The nanobody studied here covers a patch of short helices and loops, with hydrophobic and charged side chains close together, on a LIM zinc-binding domain-containing protein from Tylenchina. All structures and binding effects below come from computation, not from experiment.

Target sequence: MNFSSGPRRKICYLCKQPIDVMAPKVEIQRQTVHKECFRCCICDEHLLPGYCAMDDGLCQIDFLFNHFGPLWFCHKHMMLGSGEKLEMLKQKMRNAGVNIA

Starting nanobody: QVQLVESGGGLVQAGGSLRLSCAASGRLSEFSTVGWFRQAQGKEREFVATIYSSSGRTYYTNSVKGRFTISRDDATNTVYLQMNSLKPEDTAIYYCAAALRFPASEELFKELALYWGQGTQVTVSS

Modelled complex:
């Protein structure tokens, strides 16, 4: 079901859906996202601009991107090494019952 | 693999109610969102409702707002869809879907890293 031609709404970079004009949004690196979508890959806590980071190395791993999308981490988890973050994401997948190649 | 199993479908008269259940082989709380899609014969699969694991916040497509309620019980590892005031237009196969990240978007739930159940038929007679 598609919305009709209408207001100039931005598209959330993370979920790819229009952001209602009234909905809370965050601007990150010239991209707009729903505030509700801007969450840590590991713990799902809301992210705060300036207190979060991507992991460039992990973003190169195709199966992670396929399952998690862009890999943003909260203040607590961004301090971990990439190997530790990877293992935590793999464990999250295992706990969910997702097969890991 | 993740296995999502829907139940609770069936035949019901217009105005009636049904409660769908989605159980999983893995821990549902590990998914960022769990939700429901439906597909009527001859139509594309469409978003119905979703619930966020961490906040409990819910989203609904416009045609079901006020009639359908999605809920979650972590103790039983189950997500429910309570469907009230059913209409013949609600007739469809209902699918449970889960995502490790991000929300109820029709585009995301159809394309990226989604885990689907087999579906349960809901038929609403006039």
């Amino acid at each position: 079901m598609n919305f009709s031609s209408g207001p100039r709404r931005k598209i959330c970079y993370l979920c790819k859906q229009p952001i209602d004009v009234m909905a809370p949004k965050v601007e990150i690196q010239r991209q707009t996202v729903h505030k509700e979508c801007f969450r840590c890959c590991i713990c799902d806590e809301h992210l705060l601009p300036g207190y979060c980071a991507m992991d460039d190395g992990l973003c190169q791993i195709d199966f992670l991107f396929n399952h998690f999308g862009p890999l943003w981490f909260c203040h607590k988890h961004m301090m971990l090494g990439s190997g530790e973050k990877l293992e935590m994401l793999k464990q999250k997948m295992r706990n969910a019952g997702v097969n890991i190649a | 693999q993740v296995q999502l199993v829907e139940s609770g479908g069936g035949l019901v008269q217009a105005g009636g109610s049904l409660r769908l259940s989605c159980a999983a082989s893995g821990r549902l709380s590990e998914f960022s969102t769990v939700g429901w899609f439906r597909q009527a014969q001859g139509k594309e699969r469409e978003f119905v409702a979703t619930i966020y694991s961490s906040s409990g916040r819910t989203y609904y497509t416009n045609s079901v707002k006020g009639r359908f309620t999605i809920s979650r019980d972590d103790a039983t590892n189950t997500v429910y869809l309570q469907m009230n005031s059913l209409k013949p237009e609600d007739t469809a196969i209902y699918y449970c879907a889960a995502a490790l990240r991000f929300p109820a978007s029709e585009e995301l739930f159809k394309e990226l890293a989604l885990y689907w159940g087999q579906g349960t038929q809901v038929t609403v007679s006039s």

Residues are numbered sequentially along each chain, not by an antibody scheme. At the start, the binder's CDR1 lies along the target's K92 to V98, CDR2 meets E36 and R39, and CDR3 stretches from H67 and F68 to the loop around C15. Each round mutates the binder and compares it with the parent sequence, the best design so far.

## Round 1: CDR2 and CDR3

With Y52E/S54G/F102Y, predicted binding is essentially unchanged, and the parent sequence stays. The binder gives up Y52's packing on the target's E36 and S54's hydrogen bond to R39. Its F102 lay against L14 and C37, whereas the tyrosine only grazes E36 and C37. The pose shifts, and binder E30 loses its salt bridge to K92. These contacts seem dispensable, or the new pose compensates.

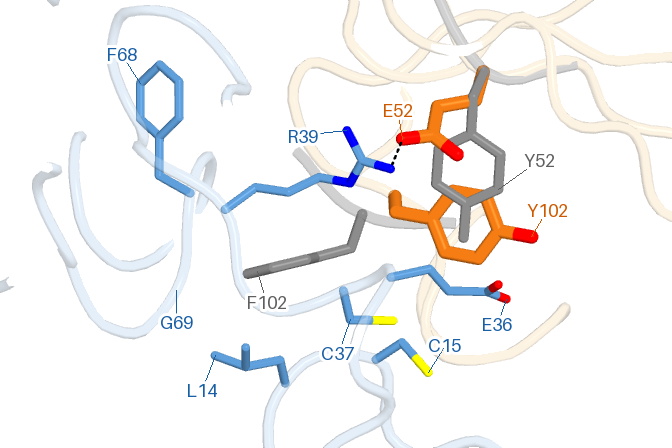
F102Y and Y52E near the target's L14, E36, C37 and R39, with old side chains gray, new ones orange and target residues blue. These views use one predicted model apiece and draw its polar contacts as dashes; a bond that most other predictions lack is treated as absent in the text.

## Round 2: along CDR3

L100F/A104P/E107S outperforms the parent sequence in silico and replaces it. Binder L100 touched the target's H67, F68 and M93; phenylalanine keeps these and also reaches K92, A96 and V98. A broad ring plausibly fills this largely hydrophobic site better. P104 brushes Q17 and may stiffen the loop, while S107 drops the glutamate's contact with K16. Their separate contributions are unknown.

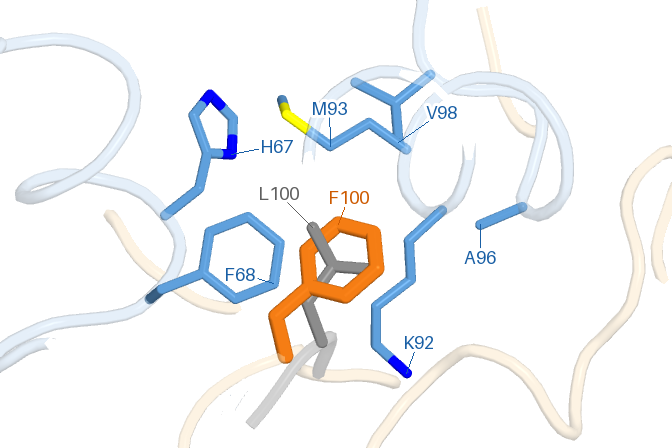
L100F among the target's H67, F68, K92, M93, A96 and V98.

## Round 3: positions 32, 104 and 115

Predicted affinity falls sharply with S32D/P104I/Y115W. Binder S32 hydrogen-bonded to the target's D44; aspartate loses that bond and would bring like charges together. W115 packs against H67, M93 and V98 but lacks the tyrosine's hydrogen bond to H67. A new backbone bond from I104 to Q17 evidently cannot compensate.

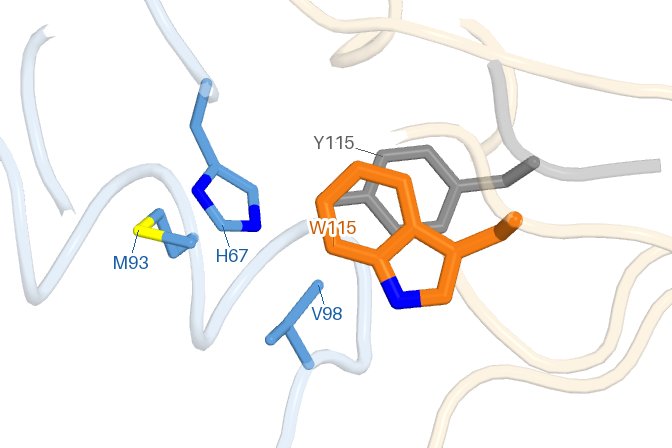
Y115W beside the target's H67, M93 and V98.

## Round 4: positions 32 and 115

S32G/Y115N is a much poorer predicted binder. It has no reliable modelled pose, so we can reason only from what is removed: the serine hydroxyl that bonds to the target's D44, and the tyrosine that bonds to H67 and covers V98. Either loss could matter.

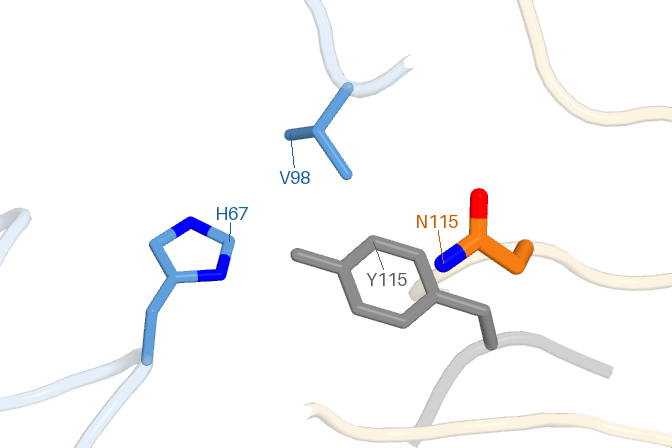
Y115N with the target's H67 and V98.

## Round 5: CDR1 and position 102

G26V/E30D/F31L/F102H underperforms badly in silico, and its placement is uncertain. In the parent sequence, binder G26 skims the target's N95 to G97, E30 pairs with K92, F31 rests on A96 and V98, and F102 grazes C37. Reshaping so much of CDR1 may spoil its fit against the helix, but no mutation is isolated.

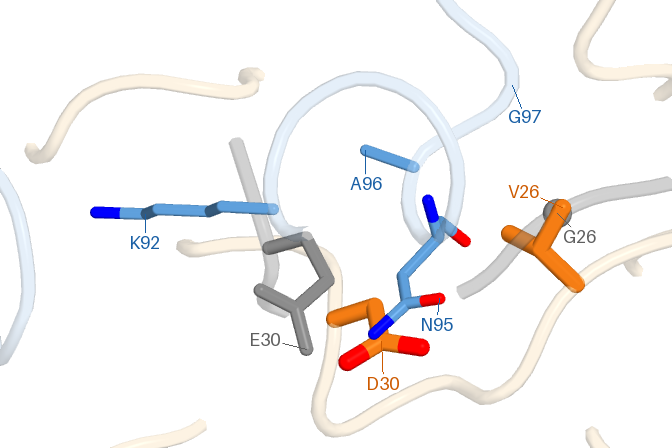
E30D and G26V near the target's K92, N95, A96 and G97.

## Round 6: larger hydrophobic groups and CDR2

Y52L/S53L/P103F/Y115W leaves predicted binding about level, and is not kept. Binder position 52 trades packing on the target's E36 for a glancing contact with R39, position 53 stays unengaged, and F103 loses the proline's contact with C15. W115 still covers H67 and V98 without the hydrogen bond. Tryptophan can thus be tolerated, which shifts suspicion in round 3 toward S32D or P104I.

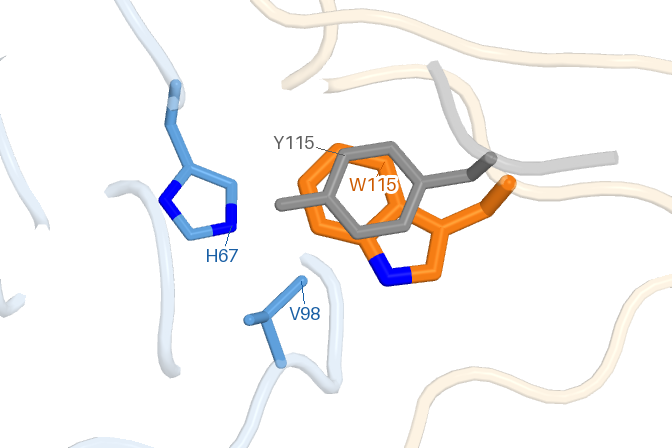
Y115W next to the target's H67 and V98.

## Round 7: positions 52, 100 and 101

For Y52K/F100Y/R101Q, predicted binding is greatly reduced, and no dependable pose emerges. Binder Y52 had packed on the target's E36, and R101 only brushed the region around F68. F100 sat among mostly nonpolar neighbours, where an added hydroxyl may find neither room nor a partner.

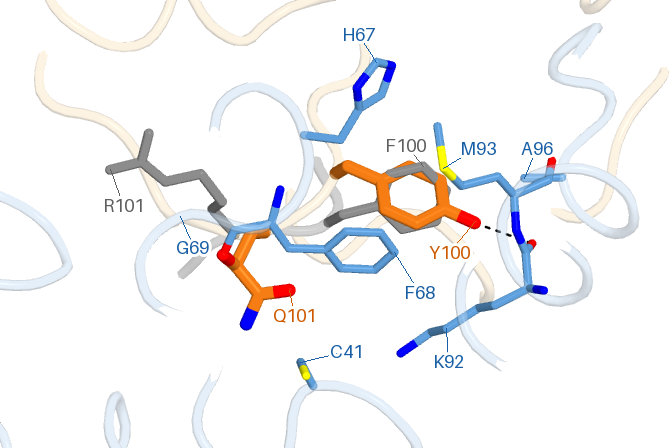
F100Y and R101Q near the target's H67, F68, K92, M93 and A96.

## Round 8: two serines

E30S/L114S is a better predicted binder and becomes the parent sequence. Binder S30 still packs on the target's N95 and A96 but loses both the salt bridge and the backbone bond to K92. S114 lightly touches N66 and H67, where leucine had no steady contact, and R101 gains a bond to the backbone of L14. The contacts do not clearly explain the gain, but the salt bridge appears expendable.

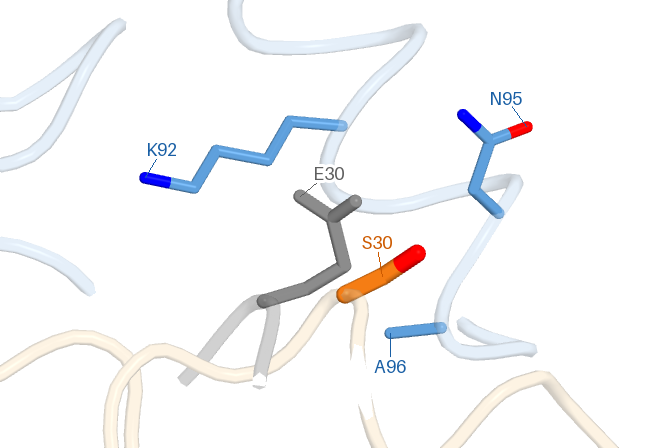
E30S beside the target's K92, N95 and A96.

## Round 9: positions 30, 102 and 115

S30G/F102T/Y115R brings a steep fall in predicted affinity, with no trustworthy pose. By now the binder's F102 packs against the target's R39 and D44, while Y115 still engages H67 and V98. Both rings go at once, along with the serine side chain near N95 and A96, so the loss may be cumulative.

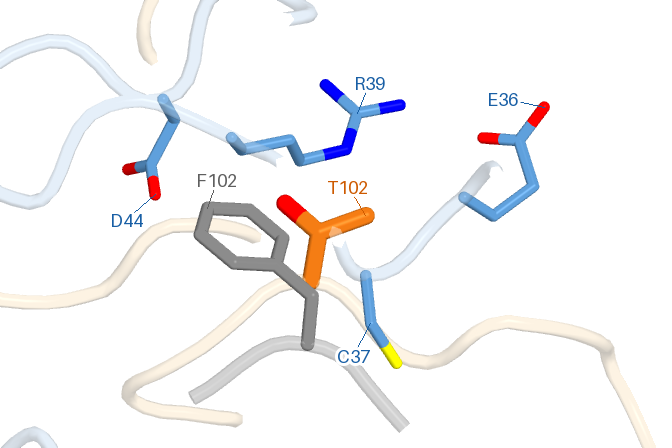
F102T near the target's E36, C37, R39 and D44.

## Round 10: positions 30 and 100

In silico, S30G/F100L underperforms by a wide margin. Binder G30 only skims the helix that serine packed against. L100 keeps the target's H67 and V98 but lets go of F68, K92, M93 and A96, and Y115 loses its hold on H67 and V98. This mirrors round 2 and suggests that F100 also steadies its neighbours, although the glycine may share the blame.

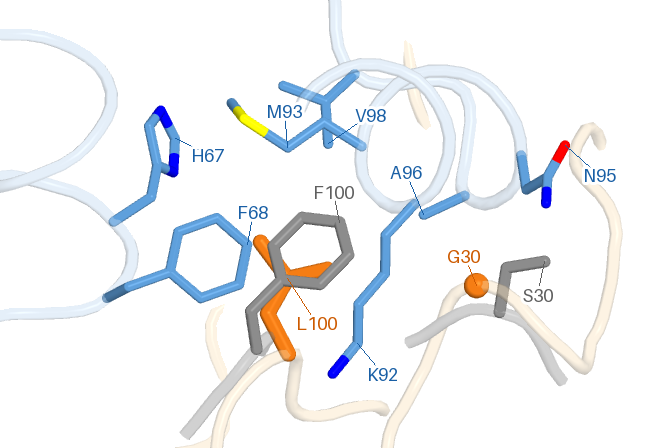
F100L and S30G with the target's H67, F68, K92, M93, N95, A96 and V98.

## Round 11: position 57 and mid-CDR3

R57H/F102Q/P104Y/L108T is a poorer predicted binder. The binder's Q102 hydrogen-bonds to the target's R39 but loses the packing on D44. Y104 lies on H34 and E36, where proline lay on H34 and C37. T108 touches C15 instead of Q17, and H57 loses a faint contact with E36. The new hydrogen bond apparently does not repay the other changes.

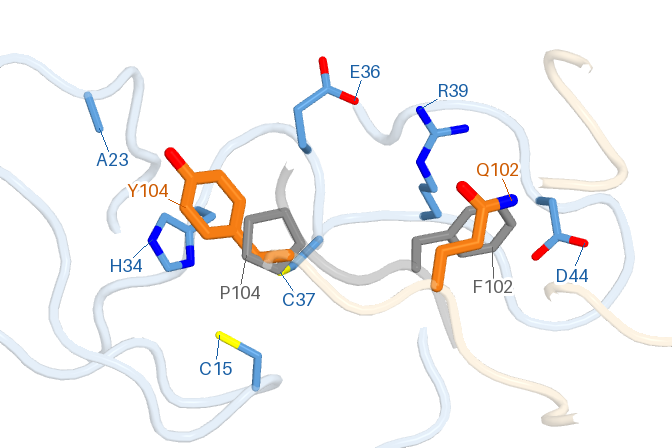
F102Q and P104Y near the target's H34, E36, C37, R39 and D44.

## Round 12: lysines and a histidine

Predicted binding is strongly reduced by R27K/R57K/F102K/Y115H, and the pose is unresolved. Binder R27 bonded to the target's N95 through its backbone, which lysine could also do, and R57 hardly reached E36. Likelier causes are the loss of the F102 ring beside R39 and the smaller ring at 115 against H67 and V98.

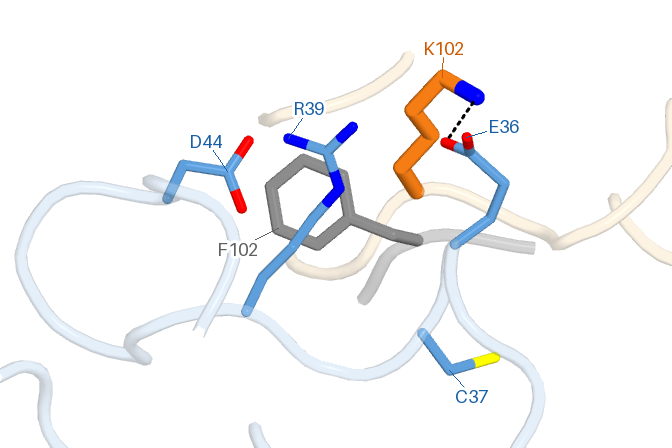
F102K near the target's E36, C37, R39 and D44.

## Round 13: position 112

L112N alone raises predicted affinity and is carried forward. The binder's leucine packed on the target's C15, which asparagine merely brushes. Elsewhere, A113 gains contact with H67 and L108 leaves Q17. The gain belongs to this mutation, perhaps because a smaller polar residue lets CDR3 settle differently.

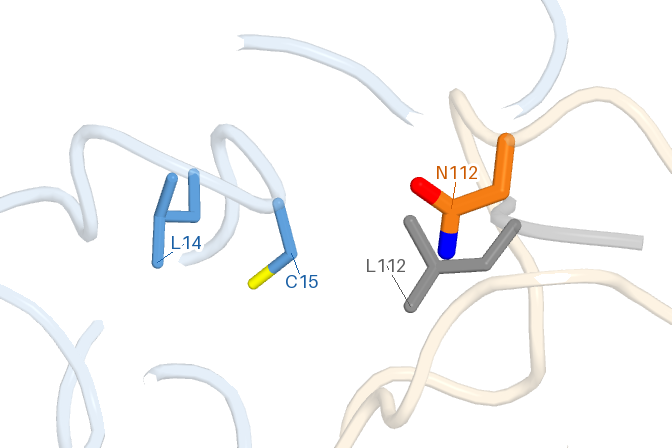
L112N beside the target's L14 and C15.

## Round 14: position 109

F109T makes a far poorer predicted binder. Neither side chain steadily touches the target, yet the pose moves, and the binder loses packing between V2 and V98, P104 and H34, and S107 and Q17. We can infer that F109 supports the shape of CDR3 from within.

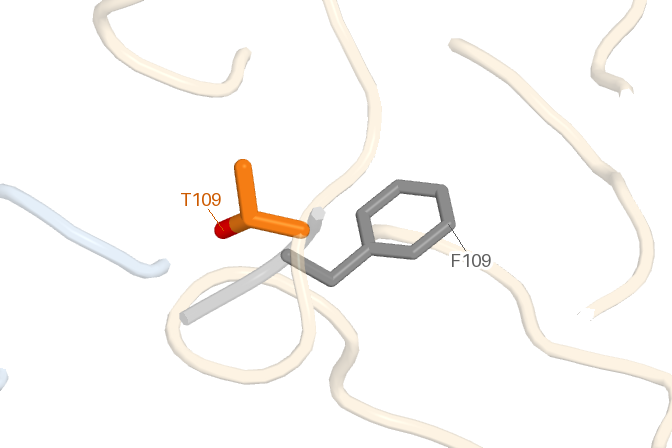
F109T, with the old binder laid onto the new pose and no target residue close enough to draw.

## Round 15: positions 102 and 109

F102Y/F109T underperforms in silico, though less severely than F109T alone. Binder Y102 just grazes the target's C37, where phenylalanine packed on R39 and D44. T109 remains out of contact, S107 again leaves Q17, and Y52 regains E36. Since the parent sequence is the same as in round 14, tyrosine appears to soften the loss, for reasons the contacts leave unclear.

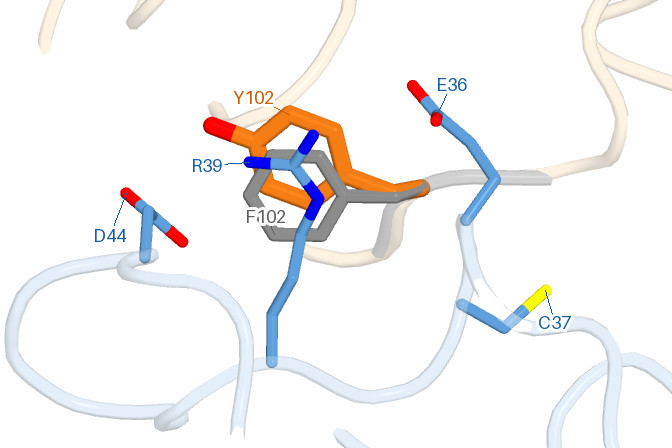
F102Y with the target's E36, C37, R39 and D44.

## Round 16: moving an arginine

With R101L/S107R, predicted affinity falls. Binder L101 still packs on the target's F68 but cannot make arginine's hydrogen bond to the backbone of F65. R107 contacts Q17 as serine did. The missing bond is the most visible cost, though extra bulk or charge at 107 may contribute.

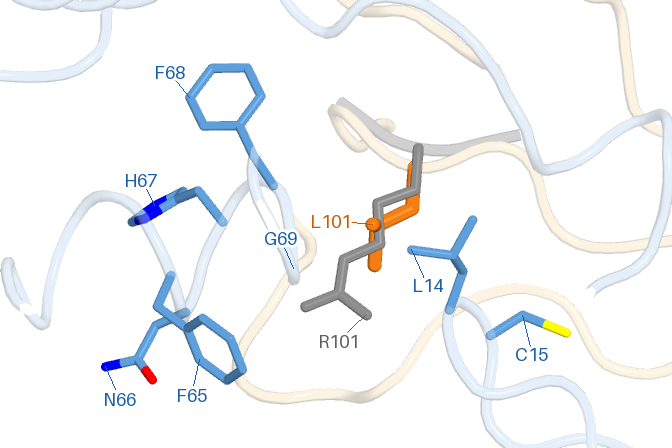
R101L near the target's F65, N66, H67 and F68.

## Round 17: across CDR3

Predicted binding is improved by A99T/F102Y/K110E/A113Y, the new parent sequence. Binder Y102 keeps the packing on the target's R39 and D44. T99 and E110, like their predecessors, make no steady contact, and Y113 gives up alanine's contacts with N66 and H67. R57 loses a salt bridge to E36, but P104 gains packing on E36 and C37, and S105 a backbone bond to E36. The benefit may come from reseating the loop.

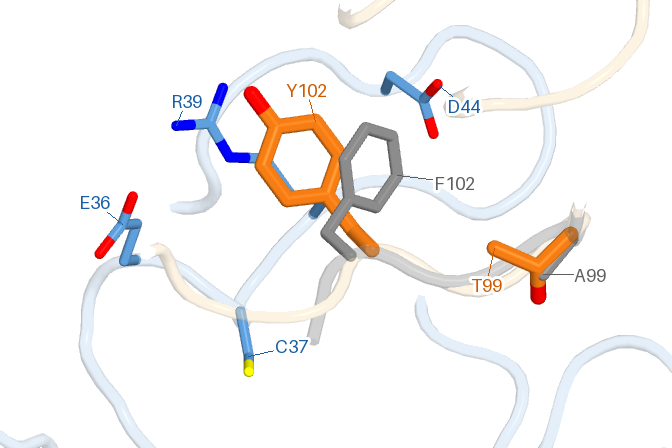
F102Y and A99T, with the target's E36, C37, R39 and D44.

## Round 18: positions 27, 100 and 104

R27P/F100Y/P104F heavily underperforms in silico and yields no credible pose. Proline at binder position 27 lacks the backbone NH that may serve the bond to the target's N95. Y100 again adds a hydroxyl to the hydrophobic site, and F104 replaces a compact proline nestled against C15, H34, E36 and C37. Any of these could be disruptive.

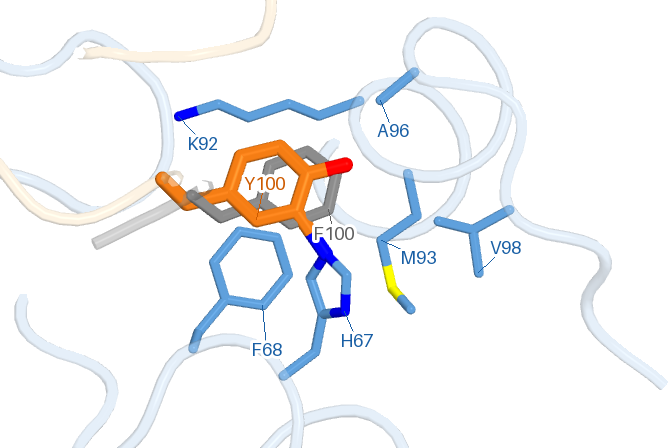
F100Y among the target's H67, F68, K92, M93, A96 and V98.

## Round 19: position 100

Predicted affinity drops steeply with F100N, and the binder cannot be placed with confidence. A small polar amide probably cannot replace the ring's packing from the target's H67 and F68 across to M93 and V98. This single mutation shows directly how much the predicted binding depends on F100.

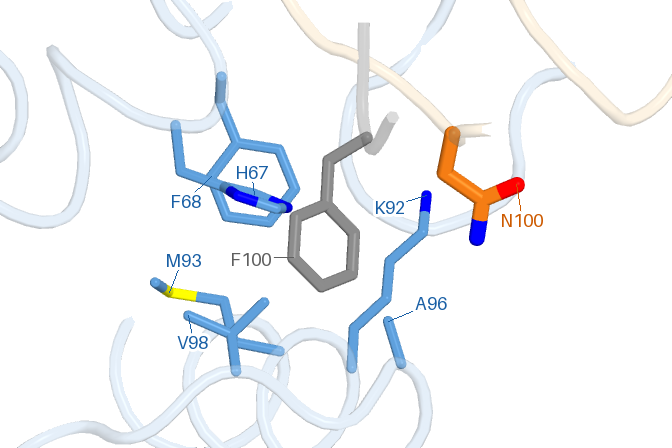
F100N with the target's H67, F68, K92, M93, A96 and V98.

## What this target wants

The best design comes from round 17. It is a far better predicted binder than the start, with a confidently modelled interface.

Final nanobody: QVQLVESGGGLVQAGGSLRLSCAASGRLSSFSTVGWFRQAQGKEREFVATIYSSSGRTYYTNSVKGRFTISRDDATNTVYLQMNSLKPEDTAIYYCAATFRYPPSESLFEENYSYWGQGTQVTVSS

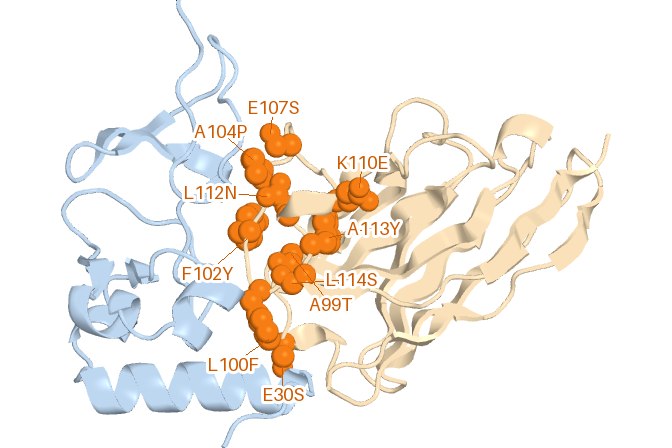
The final complex, with the target pale blue, the binder pale orange and side chains that differ from the start as orange spheres.

The predictions favor, above all, phenylalanine at binder position 100, set among the target's H67, F68, K92, M93, A96 and V98. Beside it they favor a large aromatic at 115, against H67 and V98, and arginine at 101 to bond with the backbone near N66. Binder V2 and R27 hold G97 and N95 through backbone bonds, while serines suit position 30, against N95 and A96, and position 32, bonded to D44.

Further along CDR3, the predictions favor an aromatic ring at 102 over the target's R39 and D44, and proline at 104 against H34, E36 and C37. Polar S105 and E106 bond to E36 and H34. They also favor asparagine over leucine at 112, and keeping F109, which seems to support the loop and finally touches Q17. CDR2 contacts and the salt bridge to K92 appear optional.

The changes to avoid are smaller or more polar residues at 100 and threonine at 109. Glycine at 30 or 32, nonaromatic residues at 102 or 115, and bulky replacements for P104 also accompany weaker predicted binding, though only ever alongside other mutations.